Designing a minibinder against a LytTR-type domain

The target is an HTH LytTR-type domain-containing protein from Ligilactobacillus.

Target sequence: MKYQFKADSGVNETNVLITAQTKNHEVDEIERALEKIQEGSQIITINVHQAVYRIHFNEIIFVDVWGDYTTIHLLERNFKIHQPLHKIEEQLQDDRFVRGSRSLILNLDFVEKFRSSFSGTYLVEMANHQKVAISRRYWKKVKERVFQK

Starting binder sequence: GKEERKEAINIIFLKLKNKFQDALDDVDDRIEETGLEADKILKKILEKGLRAMEDFFKELLSQ

Here is the predicted structure of the unmutated complex.
Amino acid sequence: MKYQFKADSGVNETNVLITAQTKNHEVDEIERALEKIQEGSQIITINVHQAVYRIHFNEIIFVDVWGDYTTIHLLERNFKIHQPLHKIEEQLQDDRFVRGSRSLILNLDFVEKFRSSFSGTYLVEMANHQKVAISRRYWKKVKERVFQK
Amino acid sequence: GKEERKEAINIIFLKLKNKFQDALDDVDDRIEETGLEADKILKKILEKGLRAMEDFFKELLSQ
């Protein structure tokens, strides 16, 4: 097996191309290794009390801050932690996540409704039936991300 | 009903928090542009106000 790296400033993400005469056992092994790398790159690890939790990106609906606590909201539960939002944001490096305010990161895959309000507050309803508010500073980017898909 | 009351309170909370955060964003811009000490003090006041408001609504929503 041979491999090489080529830098290409025109790509937005790492691409892997496997060239072989047939899809053989060696190719299958490489694909499985790549799948494991992708699985690990789509997980965050958090500490809650004395336990460590590994949370898949596809389980996270939104992350918000309330006082000193950052809460990671999943469909049937949430995790309340003492990590600042920017540390969680650094771990959530994936196009599905967008900053919605100083205190909010939302997963675009779980957005169900956009609402306007009379006071200029942009409310978004998430899949767990909870509402989040998008601040004016971030609204343009959130709207662009939802409608460019 | 109790569920309707909680929803109304949560919407009020989201709107108020949003107003604090918009004000904080504007103050941060002024601090970056001018560096005025008065704006740095205002930022601290807004942060404390937001924290107090969050604590109040957290208790209100827990009833």

Every structure and every effect on binding described here comes from computation, not experiment.

Should I expect Lys15Ile/Asn18Ala to boost binding? Yes, a boost is predicted. Both positions lie on the binder's first helix and originally rest against the target's Thr121. Ile15 packs against target Phe118 instead, Ala18 only grazes the surface, and binder Lys19 gains a hydrogen bond to Thr121. Shorter, nonpolar side chains may let the helix settle better, though neither mutation can be credited alone. This design becomes the parent.

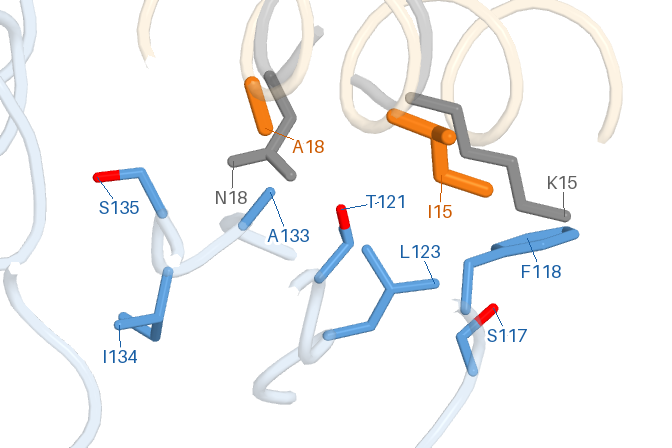
Lys15Ile/Asn18Ala near target Phe118, Thr121 and Ser135, with old side chains gray, new ones orange and target residues blue. In every panel, a dashed line is a polar contact in that particular model; some don't hold up in repeat predictions, and the text doesn't count them.

Would Phe13Ala/Gln21Asp be considered an affinity-maturing change? Yes, predicted affinity rises. Ala13 gives up the phenylalanine's contact with target Trp66. Asp21 keeps the glutamine's hydrogen bonds to target Ser101 and Ser103 and puts a negative charge beside Arg102, a plausible source of the gain. The binder's Ile11 and Ala18 also pick up packing contacts. Both mutations are carried forward.

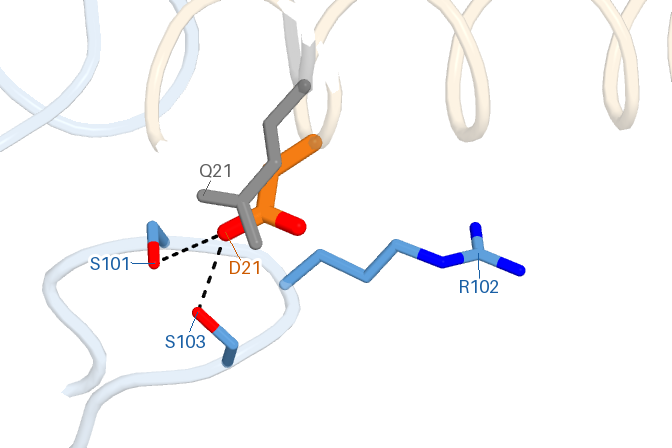
Gln21Asp beside target Ser101, Arg102 and Ser103.

Is Asp22Gly/Leu24Ile favourable or unfavourable for binding? Strongly unfavourable, by prediction. Asp22 hydrogen-bonds to target Ser135 and the backbone of Arg136 and Arg137. Glycine loses all of this and tends to destabilize helices, while binder Asp25 loses its salt bridge to Arg137. Ile24 still lies against target Arg102, so position 22 is the likelier cause. The parent stays.

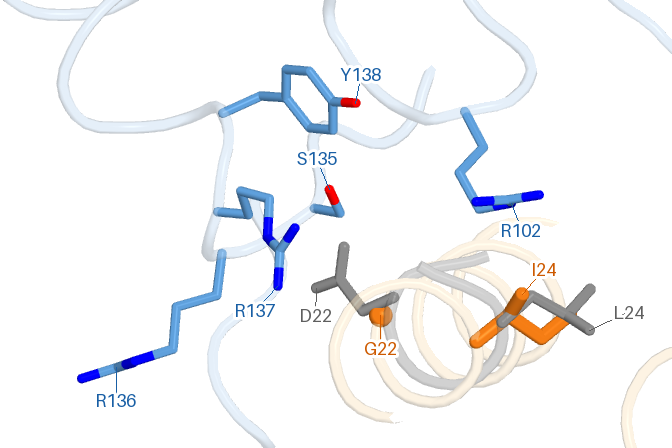
Asp22Gly/Leu24Ile with target Arg102, Ser135, Arg136 and Arg137.

Is the Asn10Phe/Asp26Asn/Ala38Ser variant an improvement over the parent? Yes, in modelled binding it is. Asn10 had no steady contact, whereas Phe10 packs against target Trp66, a natural partner for an aromatic ring. Asn26 trades a salt bridge with target Arg137 for a hydrogen bond, and position 38, on the second helix, has no lasting target contact either way. The new packing may explain the gain, but it is not tested alone. All three mutations enter the parent.

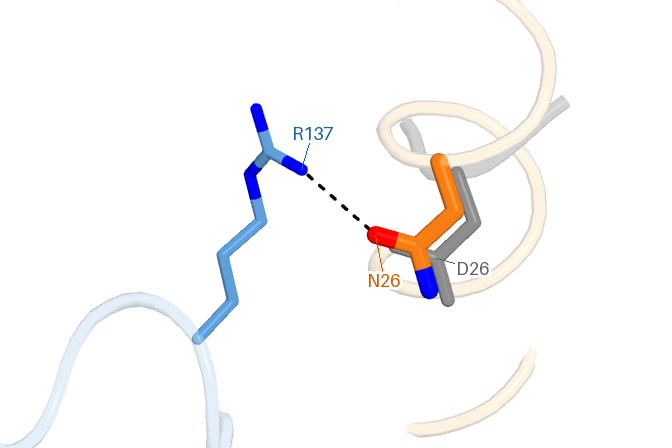
Asp26Asn beside target Arg137.

Should I expect Asp21Trp/Asp22Thr to boost binding? No, expect a steep decline. Trp21 keeps a hydrogen bond to target Ser103 but loses the one to Ser101, and Thr22 merely brushes Ser135 and Arg136. Removing two carboxylates from this polar, arginine-rich patch probably costs more than the large ring can repay.

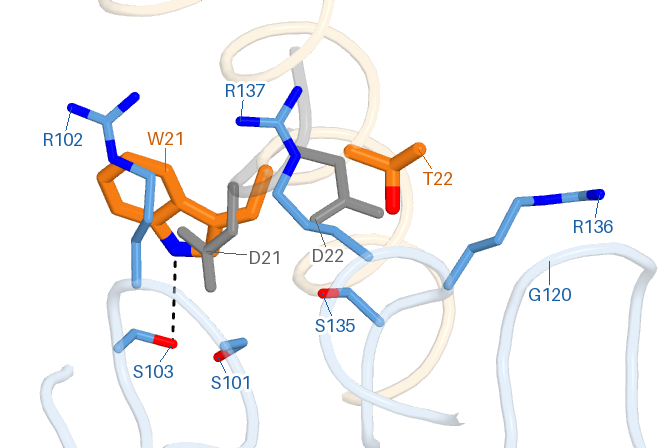
Asp21Trp/Asp22Thr among target Ser101, Ser103, Ser135 and Arg136.

Would Leu14Lys/Asp29Gln be considered an affinity-maturing change? No, it severely erodes predicted affinity. Leu14 packs against Lys131 and Val132 on a target strand. Lys14 replaces that packing with a hydrogen bond to the Lys131 backbone, bringing like charges together. Gln29 reduces a salt bridge with target Arg137 to a hydrogen bond. Either mutation could contribute.

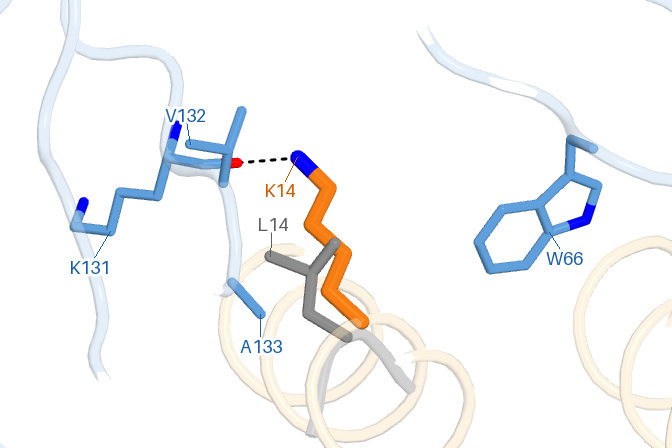
Leu14Lys near target Trp66, Lys131 and Val132.

Is Leu14Tyr/Lys17Trp favourable or unfavourable for binding? The prediction is very unfavourable. In the parent, Lys17 hydrogen-bonds to the backbone of target Val65 and lies against Trp66, with Leu14 one helical turn away. The variant cannot be placed reliably on the target, so its contacts are unknown. Two bulky rings may simply not fit here.

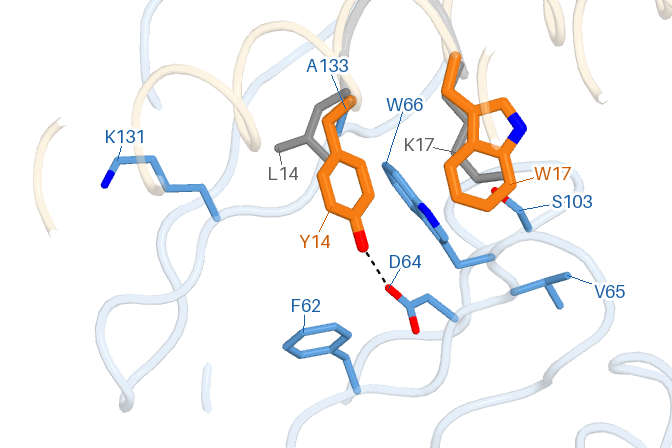
Leu14Tyr/Lys17Trp with target Val65, Trp66 and Lys131.

Is the Ala18Tyr/Asp22Ser variant an improvement over the parent? No, modelled binding is far weaker. Tyr18 touches more than alanine did, reaching target Thr121 and Ile134 as well as Ser135. However, Ser22 holds none of the aspartate's contacts, and the binder's Asp21 and Asp25 lose hydrogen bonds to Ser101 and Tyr138. Added packing apparently cannot offset these losses, and the ring may itself displace the helix.

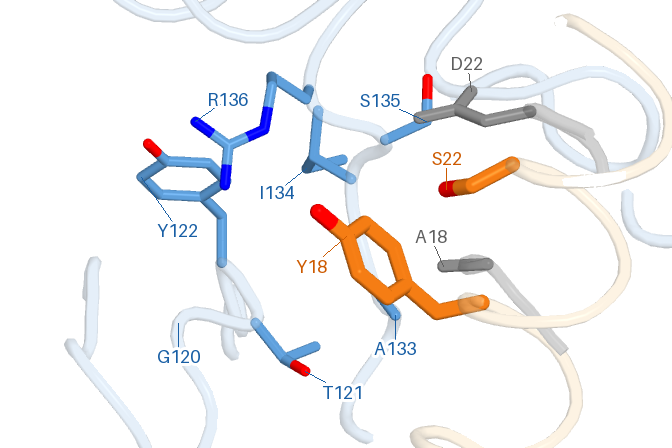
Ala18Tyr/Asp22Ser near target Thr121, Ile134 and Ser135.

Should I expect Glu7Phe/Asp22Glu/Asp25Tyr to boost binding? No, a large drop is predicted. Phe7 exchanges a salt bridge with target Lys131 for packing. Glu22 keeps the charge, but of the aspartate's hydrogen bonds only that to the Arg137 backbone survives. Tyr25 rests on Arg137, giving up salt bridges to both target Arg102 and Arg137 and a hydrogen bond to Tyr138. Rings seem poor substitutes for these charge pairs, though the blame cannot be divided.

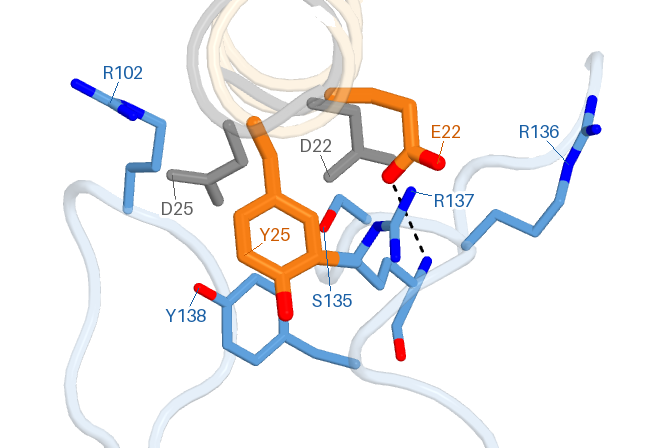
Asp22Glu/Asp25Tyr with target Arg102, Ser135, Arg137 and Tyr138.

Would Ile15Gln/Lys19His be considered an affinity-maturing change? No, predicted affinity stays about flat. Ile15 by now touches the target only lightly, and Gln15 adds a hydrogen bond to the target's loop residue Ser119. His19 keeps the lysine's bond to that residue's backbone and packs against Ser119 and Thr121. The extra contacts bring no clear benefit, so the parent is retained.

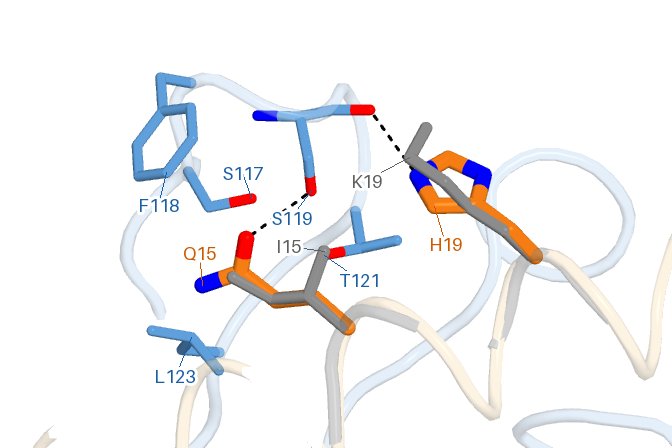
Ile15Gln/Lys19His near target Ser117, Ser119 and Thr121.

Is Ala13His/Leu24Ile favourable or unfavourable for binding? Unfavourable, according to the model. His13 packs against target Trp66, which alanine hardly reached, and Ile24 keeps the contact with Arg102. The contacts do not explain the decline. It is milder than with Asp22Gly/Leu24Ile, which supports the suspicion that losing Asp22 mattered in that step.

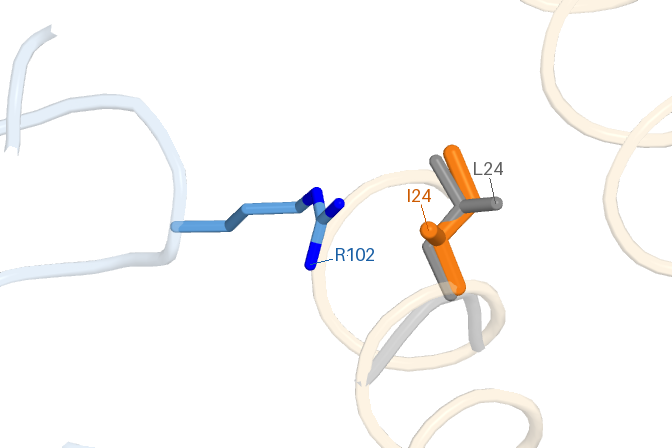
Leu24Ile beside target Arg102.

Is the Leu24His/Glu54Asp variant an improvement over the parent? No, it is a long way behind in predicted binding. His24 adds a hydrogen bond to target Arg102. On the second helix, Asp54 preserves the glutamate's packing on target Trp66 and its bond to the Gly67 backbone, although binder Arg51 loses its packing on Gly67. So little is lost that the size of the drop remains unexplained.

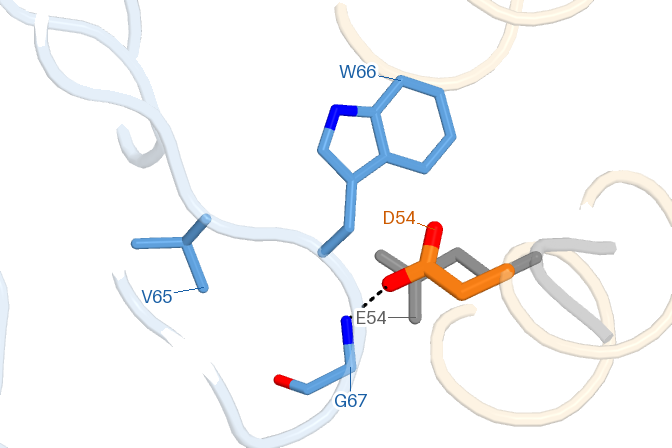
Glu54Asp beside target Trp66 and Gly67.

Should I expect Lys17Glu/Asp21Glu/Asp22Tyr to boost binding? No, expect a sharp fall, with no dependable binding position emerging. Glu17 cannot donate the lysine's hydrogen bond to target Val65, Glu21 lengthens a side chain already placed to reach Ser101 and Ser103, and Tyr22 removes the carboxylate facing Ser135 to Arg137. Disturbing all three sites at once is probably too much.

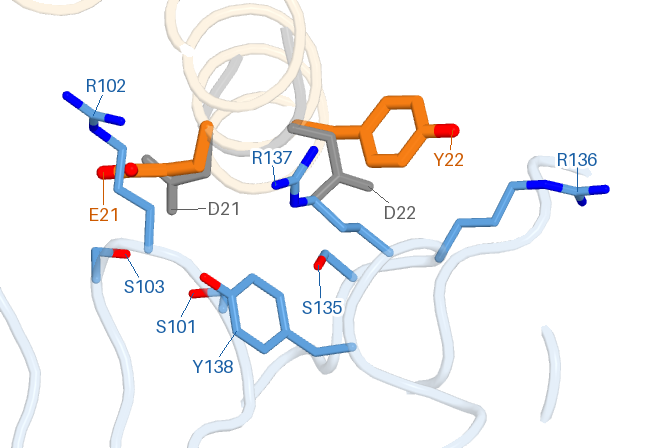
Asp21Glu/Asp22Tyr overlaid on the parent's pose, near target Ser101, Ser103, Ser135 and Arg137.

Would Lys17Arg/Asp29Gln be considered an affinity-maturing change? No, computed affinity is roughly unchanged. Arg17 keeps the lysine's contacts with target Val65 and Trp66 and adds a salt bridge to Asp64, while Gln29 again turns a salt bridge with Arg137 into a hydrogen bond. The effects may cancel, or both may be small. Since Asp29Gln is tolerated here, Leu14Lys looks the likelier cause of the earlier drop. The parent is kept.

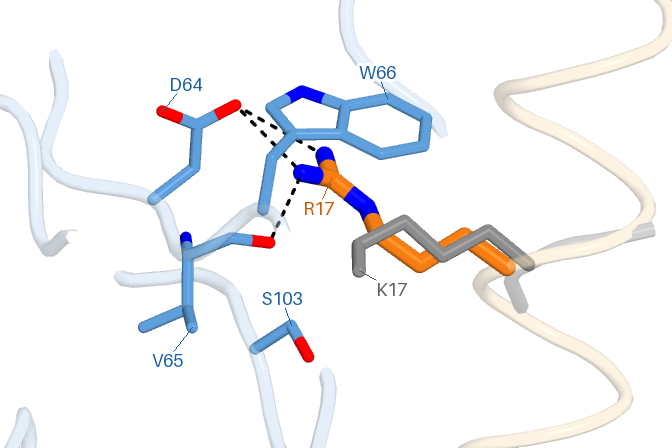
Lys17Arg with target Asp64, Val65, Trp66 and Ser103.

Is Lys17Arg/Glu54Asp favourable or unfavourable for binding? It is predicted to be unfavourable. Arg17 retains the Val65 and Trp66 contacts, but this time bonds to target Ser103 and forms no bridge to Asp64. Asp54 still touches Trp66 but loses the hydrogen bond to Gly67. Both variants carrying Asp54 decline, which suggests that the longer glutamate suits this spot better.

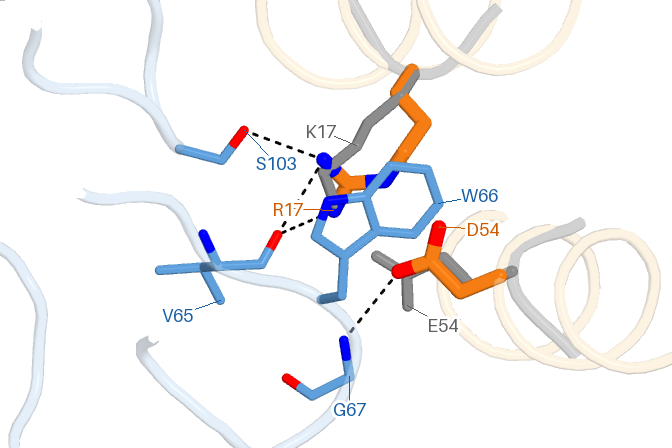
Lys17Arg/Glu54Asp near target Val65, Trp66, Gly67 and Ser103.

Is the Leu14Tyr/Asn26Trp variant an improvement over the parent? No, predicted binding is much poorer. Tyr14 reaches target Asp64 and Trp66 and still touches Val132, but no longer packs on Lys131. Trp26 loses the asparagine's hydrogen bond to Arg137, and binder Asp25 loses its bond to Tyr138. The larger side chains may be shifting the helix out of its best fit.

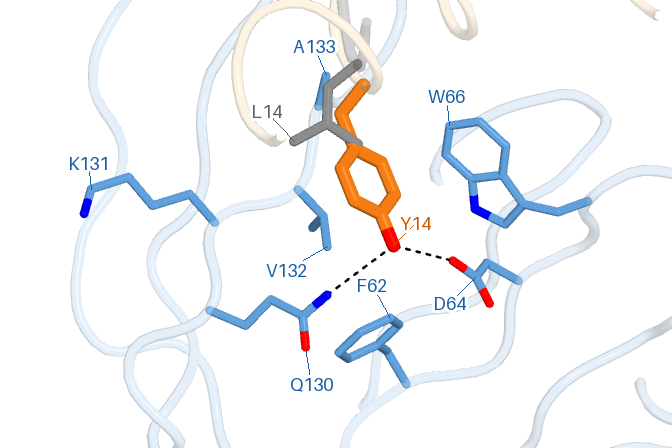
Leu14Tyr among target Asp64, Trp66, Lys131 and Val132.

Should I expect Glu7Trp/Lys17Tyr/Asp21Lys to boost binding? No, a major decline is predicted, and the variant has no trustworthy placement on the target. Trp7 removes the charge that paired with target Lys131, Tyr17 puts a ring where lysine reached the Val65 backbone, and Lys21 would set a positive charge beside Arg102. Any of these could be responsible.

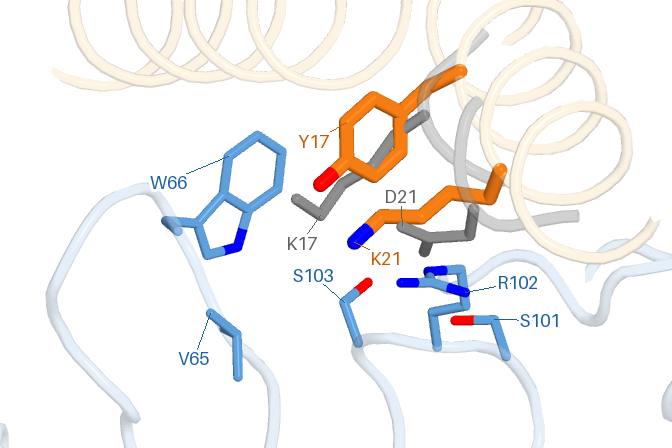
Lys17Tyr/Asp21Lys with target Val65, Trp66 and Arg102.

The best design overall comes from the fourth step and carries Asn10Phe/Phe13Ala/Lys15Ile/Asn18Ala/Gln21Asp/Asp26Asn/Ala38Ser. Its predicted binding is far better than the starting binder's, and its interface is modelled with confidence.

Final binder sequence: GKEERKEAIFIIALILKAKFDDALDNVDDRIEETGLESDKILKKILEKGLRAMEDFFKELLSQ

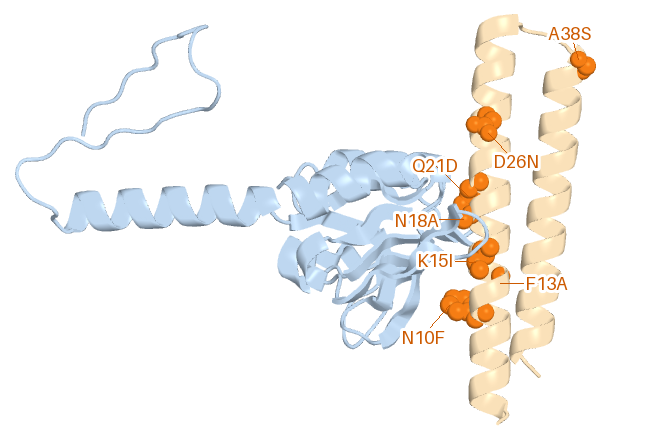
The whole final complex, with the target pale blue, the binder pale orange and side chains that differ from the start as orange spheres.

The predictions favor a first helix that presents short acidic side chains to the target's serines and arginines. Binder Asp21 serves Ser101 and Ser103, Asp22 serves Ser135 and the backbone of Arg136 and Arg137, and Asp25 bridges Arg102 and Arg137. Asp22 has the strongest case, since every variant replacing it fares far worse, although mutations were always tested in groups. Asp28 and Glu7 add salt bridges to target Arg102 and Lys131, while positions 26 and 29 can accept neutral amides.

Around target Trp66 and Lys131, the favored binder has an aromatic ring at 10, leucine at 14, lysine or arginine at 17 and glutamate at 54. It keeps alanine at 13 and 18 and leucine at 24, while 15 and 19 appear more permissive. The predictions discourage bulky rings at 14, 17, 21 and 22, lysine at 14 or 21, and giving up established hydrogen bonds and salt bridges merely to gain packing.